# Designing a minibinder for a Paenibacillus GntR regulator

The target was a GntR family transcriptional regulator from Paenibacillus.

Target sequence: MLVGKLEKQPMRQEVYNSLLSGIVSGELEPGKQLDEKELSERLGVSRTPIREAINRLAQEGIVTEIPYRGNFVRQFSPKEVRDLYEVRKSLEVMAIRLAIAYMTEEEAAEISELVHLSATAAKDNDLSSYSKYDTQFHDKLLKCSRNEILYHIMSSMNTQILIIRQMANKNDAVVRRAQFERESIEFAIRTRNADVAAKFMEEHIDNVMKDVISRLPE

Starting binder: MSEREEIKEEIKELKEFKDKIKEFVMILRNAYKNSGDKDEIEEGIKKLKEEYDEINDEIKKLKKLLK

All structures and outcomes here were computed rather than measured, so they are plausible predictions that remain untested.

## 1. D37N

The first candidate, D37N, finished level with the starting design in the prediction. This binder residue sat in the loop between the two helices and made no lasting contact with the target in either form, so its charge probably mattered little. The starting sequence remained the working design.

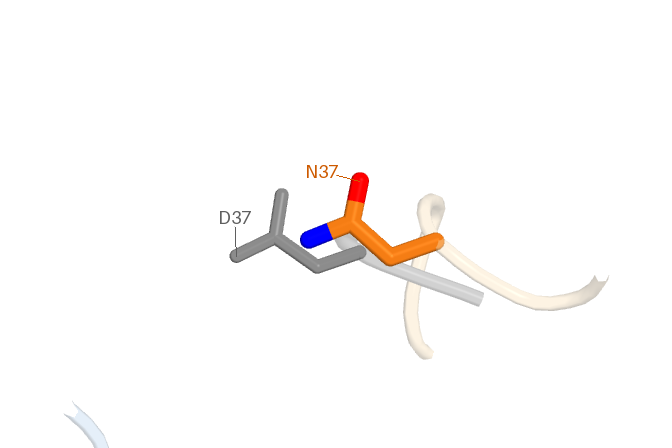
D37N is shown with the old side chain in gray and the new one in orange; target residues, blue in these close-ups, are too distant to be drawn here. The close-ups each come from a single predicted structure, whose polar contacts are dashed; the text counts only contacts that most of the models share.

## 2. E40Q

With E40Q, on the binder's second helix, the prediction hardly moved. Glutamine has nearly the shape of glutamate without the charge, and both rested against the target's T191. That contact apparently did not need an acid, and we kept E40.

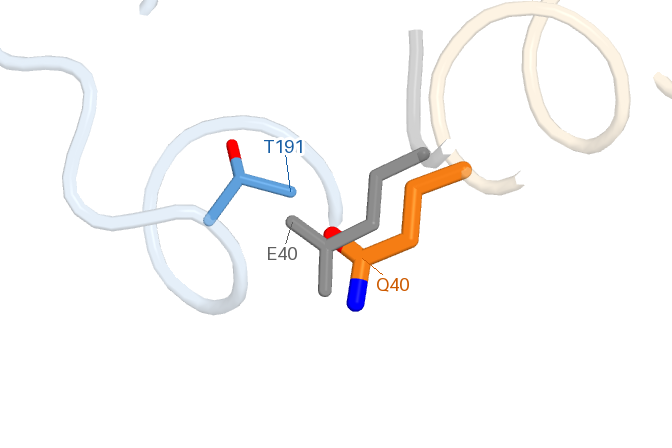
E40Q is shown beside the target's T191.

## 3. F24I

F24I came out behind in the prediction. On the binder's first helix, F24 had nestled among the target's F180, E181, S184, F200 and E203. With isoleucine, the model could no longer place the binder reliably. A shorter, branched side chain may have been a poor stand-in for a flat ring between the target's phenylalanines.

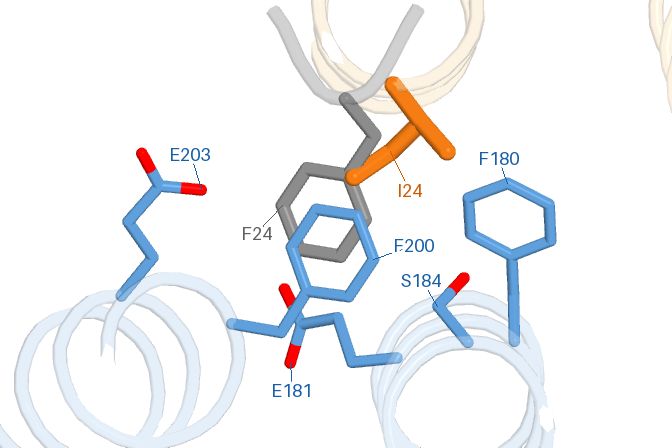
F24I is shown among the target's F180, E181, S184, F200 and E203.

## 4. F24L

The next candidate, F24L, fell far behind in the prediction. Leucine branches farther from the backbone than isoleucine, but it too left the binder's position uncertain. The pair suggested that the pocket around the target's F180 and F200 needed more than hydrophobicity, perhaps the shape of an aromatic ring. F24 stayed.

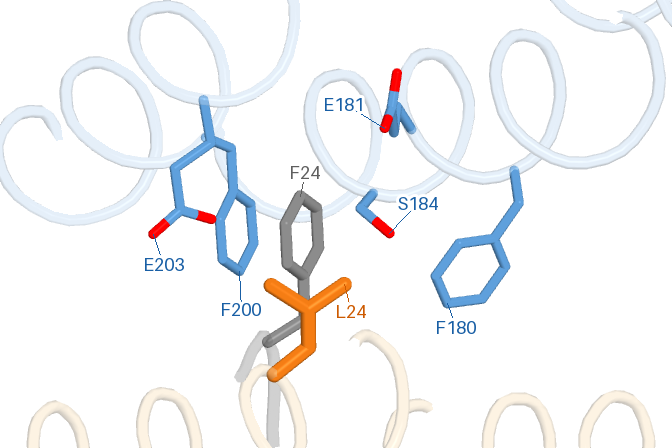
F24L is shown with the target's F180, E181, S184, F200 and E203.

## 5. E10T

The prediction put E10T behind the working design. E10, early in the binder's first helix, had no persistent partner on the target, yet the replacement left no dependable model of the complex. The contacts did not explain this, although threonine generally suits a helix less well than glutamate.

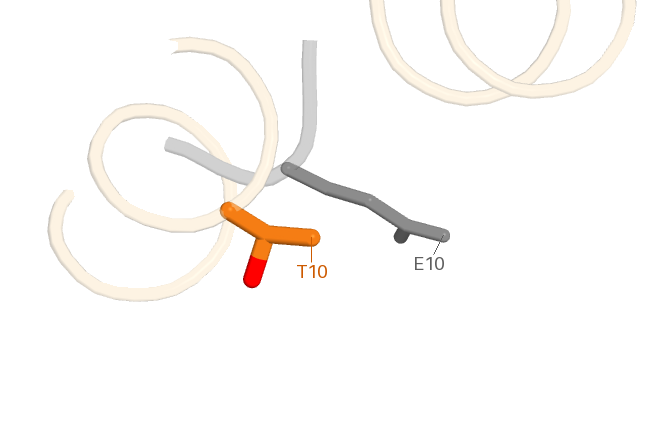
E10T is shown, with no target residue near enough to draw.

## 6. I27L+E40D+E54D

Together, I27L+E40D+E54D came out behind in the prediction. The binder's I27 had lain against the target's V196, K199 and F200, while on the second helix E40 had met T191 and E54 had grazed R176. Reshaping the first side chain and shortening the other two left the binder without a trustworthy placement. No single replacement could be blamed, and none was kept.

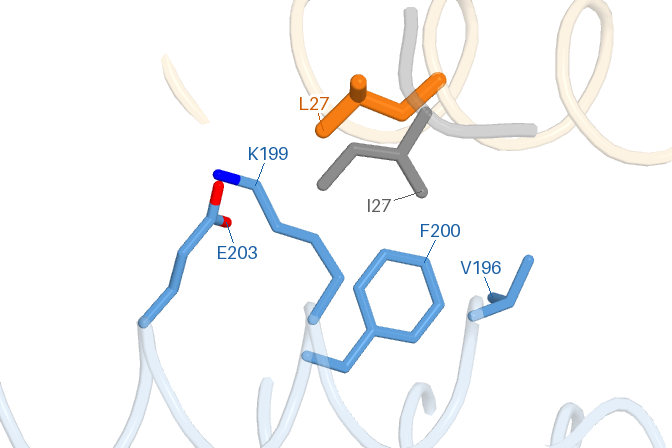
I27L is shown with the target's V196, K199, F200 and E203.

## 7. L48Y

L48Y came out far ahead in the prediction. Leucine, on the binder's second helix, had touched the target's F180. Tyrosine preserved that contact and added a hydrogen bond to the target's S184. A ring tipped with a hydroxyl plausibly suited this spot, where a hydrophobic surface adjoined a small polar group.

Elsewhere, the binder's E13 gave up a hydrogen bond to the target's N171 for contact with V174 and a salt bridge to R177. The binder's E40 left the target's T191, and E10 approached the similarly charged D172. This candidate became the working design.

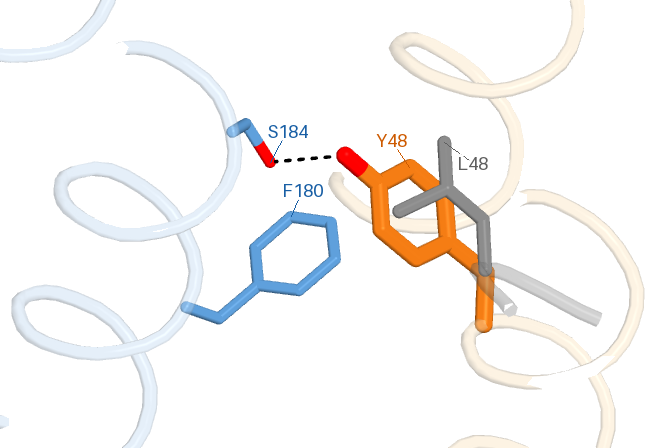
L48Y is shown with the target's F180 and S184.

## 8. F17E

F17E landed far behind in the prediction. The ring of F17, on the binder's first helix, had lain against the target's R176, R177 and F180. Glutamate might have paired with those arginines, but no reliable arrangement emerged. The patch seemed to favor a broad nonpolar surface over an opposite charge, and F17 stayed.

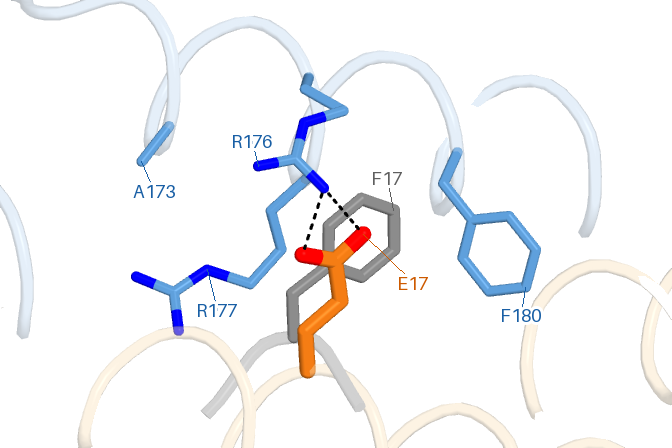
F17E is shown with the target's A173, R176, R177 and F180.

## 9. E23S

Next, E23S came out behind in the prediction. The binder's E23 had sat near the target's E203, a pairing we would expect to be repulsive, whereas serine made no sustained contact. Removing the repulsion did not pay, and the contacts did not reveal why. Serine may have weakened the first helix.

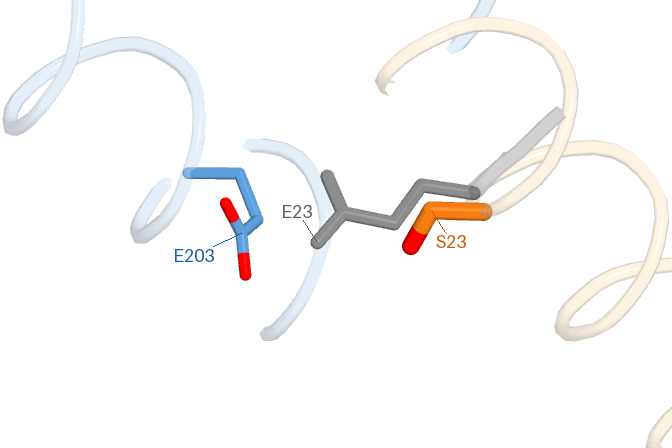
E23S is shown near the target's E203.

## 10. K20N

K20N drew level with the working design in the prediction. On the binder's first helix, lysine had formed a salt bridge with the target's E203. Asparagine instead touched R177 and E181 and hydrogen-bonded to E181 and N207, while the binder's Y32 lost contact with the target's T191. The gains and losses may have cancelled, and K20 remained.

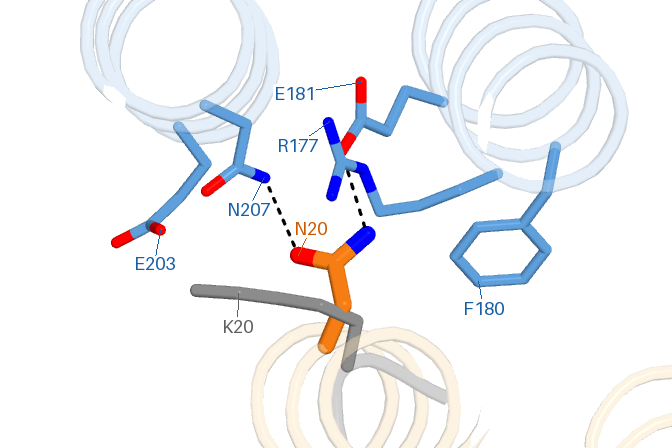
K20N is shown with the target's R177, F180, E181, E203 and N207.

## 11. I27L

Tried alone, now with Y48 in place, I27L came out far behind in the prediction. The binder's isoleucine had touched the target's K199 and F200, but leucine reached only F200. Since the two side chains are isomers, the fit probably depended on where the branch lay. I27 was retained.

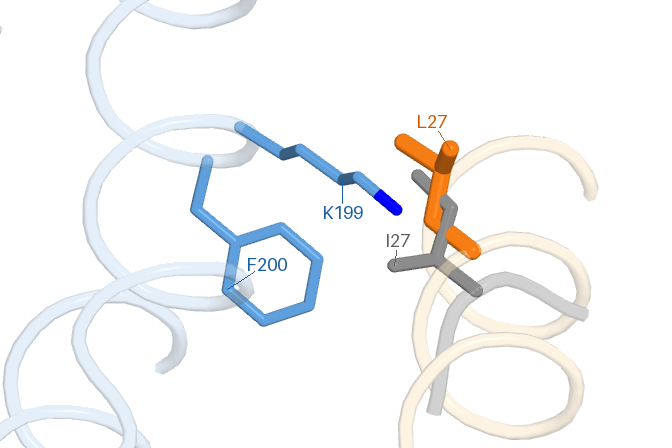
I27L is shown against the target's K199 and F200.

## 12. E16R+K20T+F24H

The combination E16R+K20T+F24H moved ahead in the prediction. All three sat on the binder's first helix. E16 had formed a salt bridge with the target's R177; arginine bridged to D211 instead, despite lying near the positive R177. T20 gave up lysine's salt bridge to the target's E203, but touched R177, F180 and E181 and hydrogen-bonded to N207.

H24 kept the old ring's contacts with the target's F180, E181 and F200, and formed hydrogen bonds to S184 and E203. Unlike leucine or isoleucine, histidine is flat and has polar edges, which may have suited this mixed pocket.

Farther away, the binder's E9 and E10 gained hydrogen bonds to the target's N169 and N171, respectively. The binder's E13 lost its bridges to R177 and R215, and Y32 left T191. The credit could not be divided, and all three replacements entered the working design.

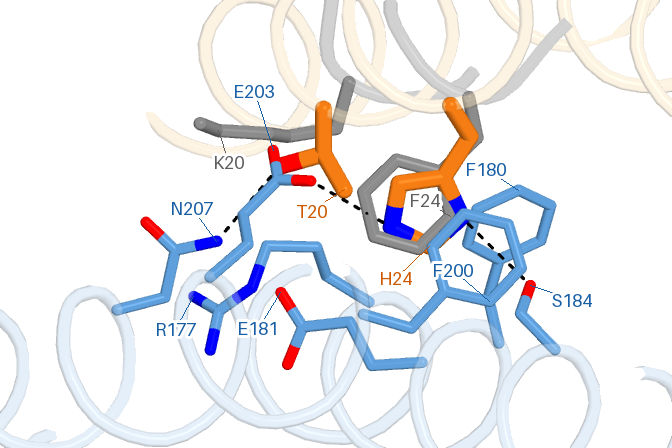
F24H and K20T are shown with the target's R177, F180, E181, S184, F200, E203 and N207.

## 13. I21Y

I21Y trailed the working design in the prediction. Both side chains, on the binder's first helix, touched the target's F180, so the larger one found no new partner. The binder's H24 gained packing against the target's S184, but E10 lost its hydrogen bond to N171. Tyrosine may have been too bulky or polar here, and we kept I21.

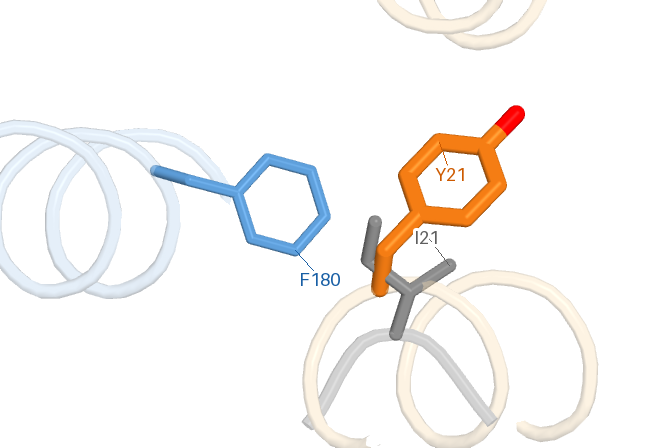
I21Y is shown beside the target's F180.

## 14. E13D+L28P+E40K

The prediction placed E13D+L28P+E40K far behind. The binder's shorter D13 hydrogen-bonded to the target's N171 rather than N169 and stayed near the negative D211. L28 had touched the target's F187 and F200, but proline met only F200, and K40 lost glutamate's contact with F187. The binder's E9 and E10 also lost their hydrogen bonds, although R16 and Y32 gained contacts.

Proline tends to disrupt a helix, which made it a natural suspect, but its effect was not isolated. The working design stood.

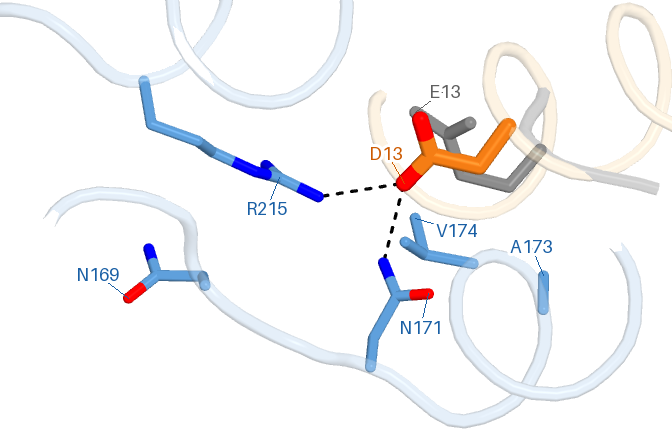
E13D is shown with the target's N169, N171, A173, V174 and R215.

## 15. I21M

I21M made no real difference to the prediction. Flexible, nonpolar methionine met the target's F180 just as isoleucine had. The binder's H24 gained packing against the target's S184, and Y32 against F187 and T191, while Y48 lost its hydrogen bond to S184. These shifts may have balanced out, and I21 stayed.

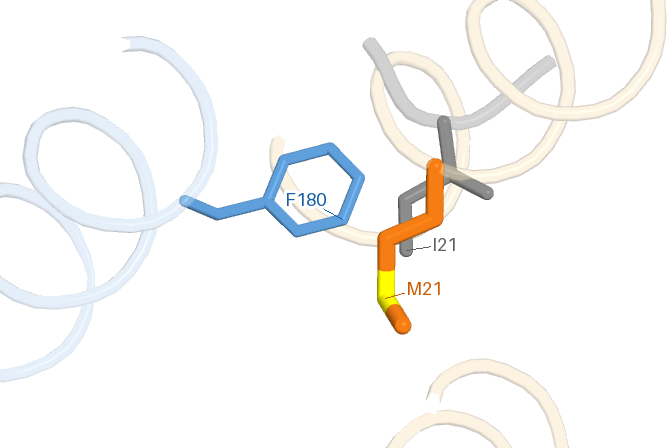
I21M is shown next to the target's F180.

## 16. R16Q+I27D+Y48N

R16Q+I27D+Y48N came out far behind in the prediction. The binder's Q16 lost the salt bridge to the target's D211 and merely brushed R177. D27 gained a bridge to the target's K199, but lost V196 and brought a negative charge near E203. N48 still touched the target's F180, without the hydrogen bond to S184.

The binder's Y32 gained contacts and E9 lost its hydrogen bond. Reduced nonpolar coverage was a plausible cause of the setback, though the replacements could not be separated. None was carried forward.

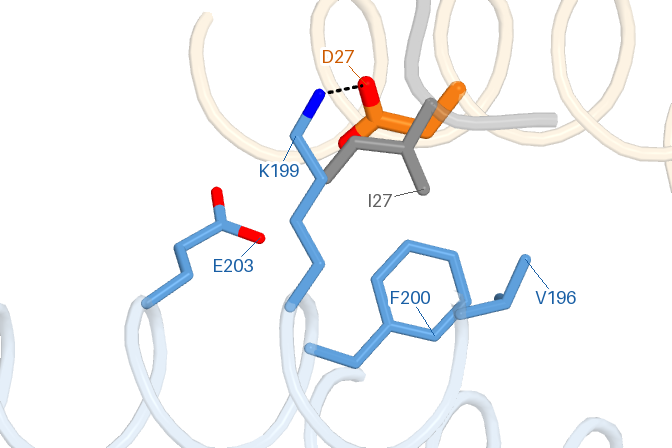
I27D is shown with the target's V196, K199, F200 and E203.

## 17. I41T

I41T came out ahead in the prediction. Isoleucine, on the binder's second helix, had made no regular contact with the target, and the smaller threonine only skimmed F187. The binder's H24 gained packing against the target's S184, and Y32 against F187 and T191. Threonine may have let its neighbors settle, but the same gains had accompanied I21M without benefit, so the contacts were an incomplete explanation. The replacement was kept.

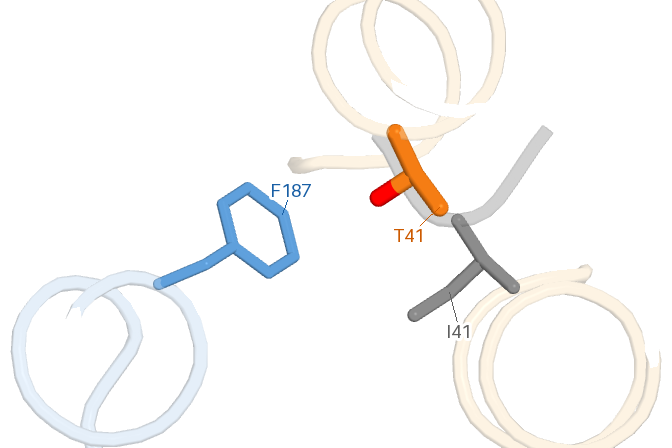
I41T is shown near the target's F187.

## What the predictions favored

The best design overall carried E16R+K20T+F24H+I41T+L48Y. It came out far ahead of the start in the prediction, with a confidently modelled interface.

Final binder: MSEREEIKEEIKELKRFKDTIKEHVMILRNAYKNSGDKDETEEGIKKYKEEYDEINDEIKKLKKLLK

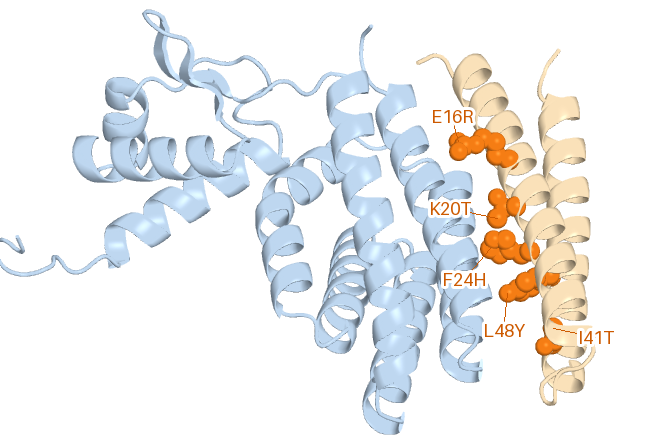
The final complex is shown with the target in pale blue, the binder in pale orange and the side chains that differ from the start as orange spheres.

The predictions favored covering the target's F180, F187 and F200 with well-fitted rings and nonpolar side chains. On the binder, that meant phenylalanine at 17, isoleucine or methionine at 21, a flat ring at 24, isoleucine at 27 and tyrosine at 48, with L28 and Y32 extending the covered surface. Tyrosine at 48 brought the largest predicted gain from a lone replacement, and both it and H24 offered hydrogen bonds to the target's S184. The predictions also preferred threonine to isoleucine at binder position 41.

Around this core, the binder's R16, E40 and E58 formed modelled salt bridges with the target's D211, R190 and R176, respectively. Position 20 accepted lysine or a smaller polar residue.

The predictions argued against leucine or isoleucine at binder position 24, leucine at 27, glutamate at 17 and tyrosine at 21. They also disfavored threonine at 10 and serine at 23, possibly for the sake of the helix. Proline at 28, aspartate at 27 and asparagine at 48 were suspect only as members of losing combinations. Overall, the predictions favored preserving the close-fitting core and adding polar groups where the target had a partner for them.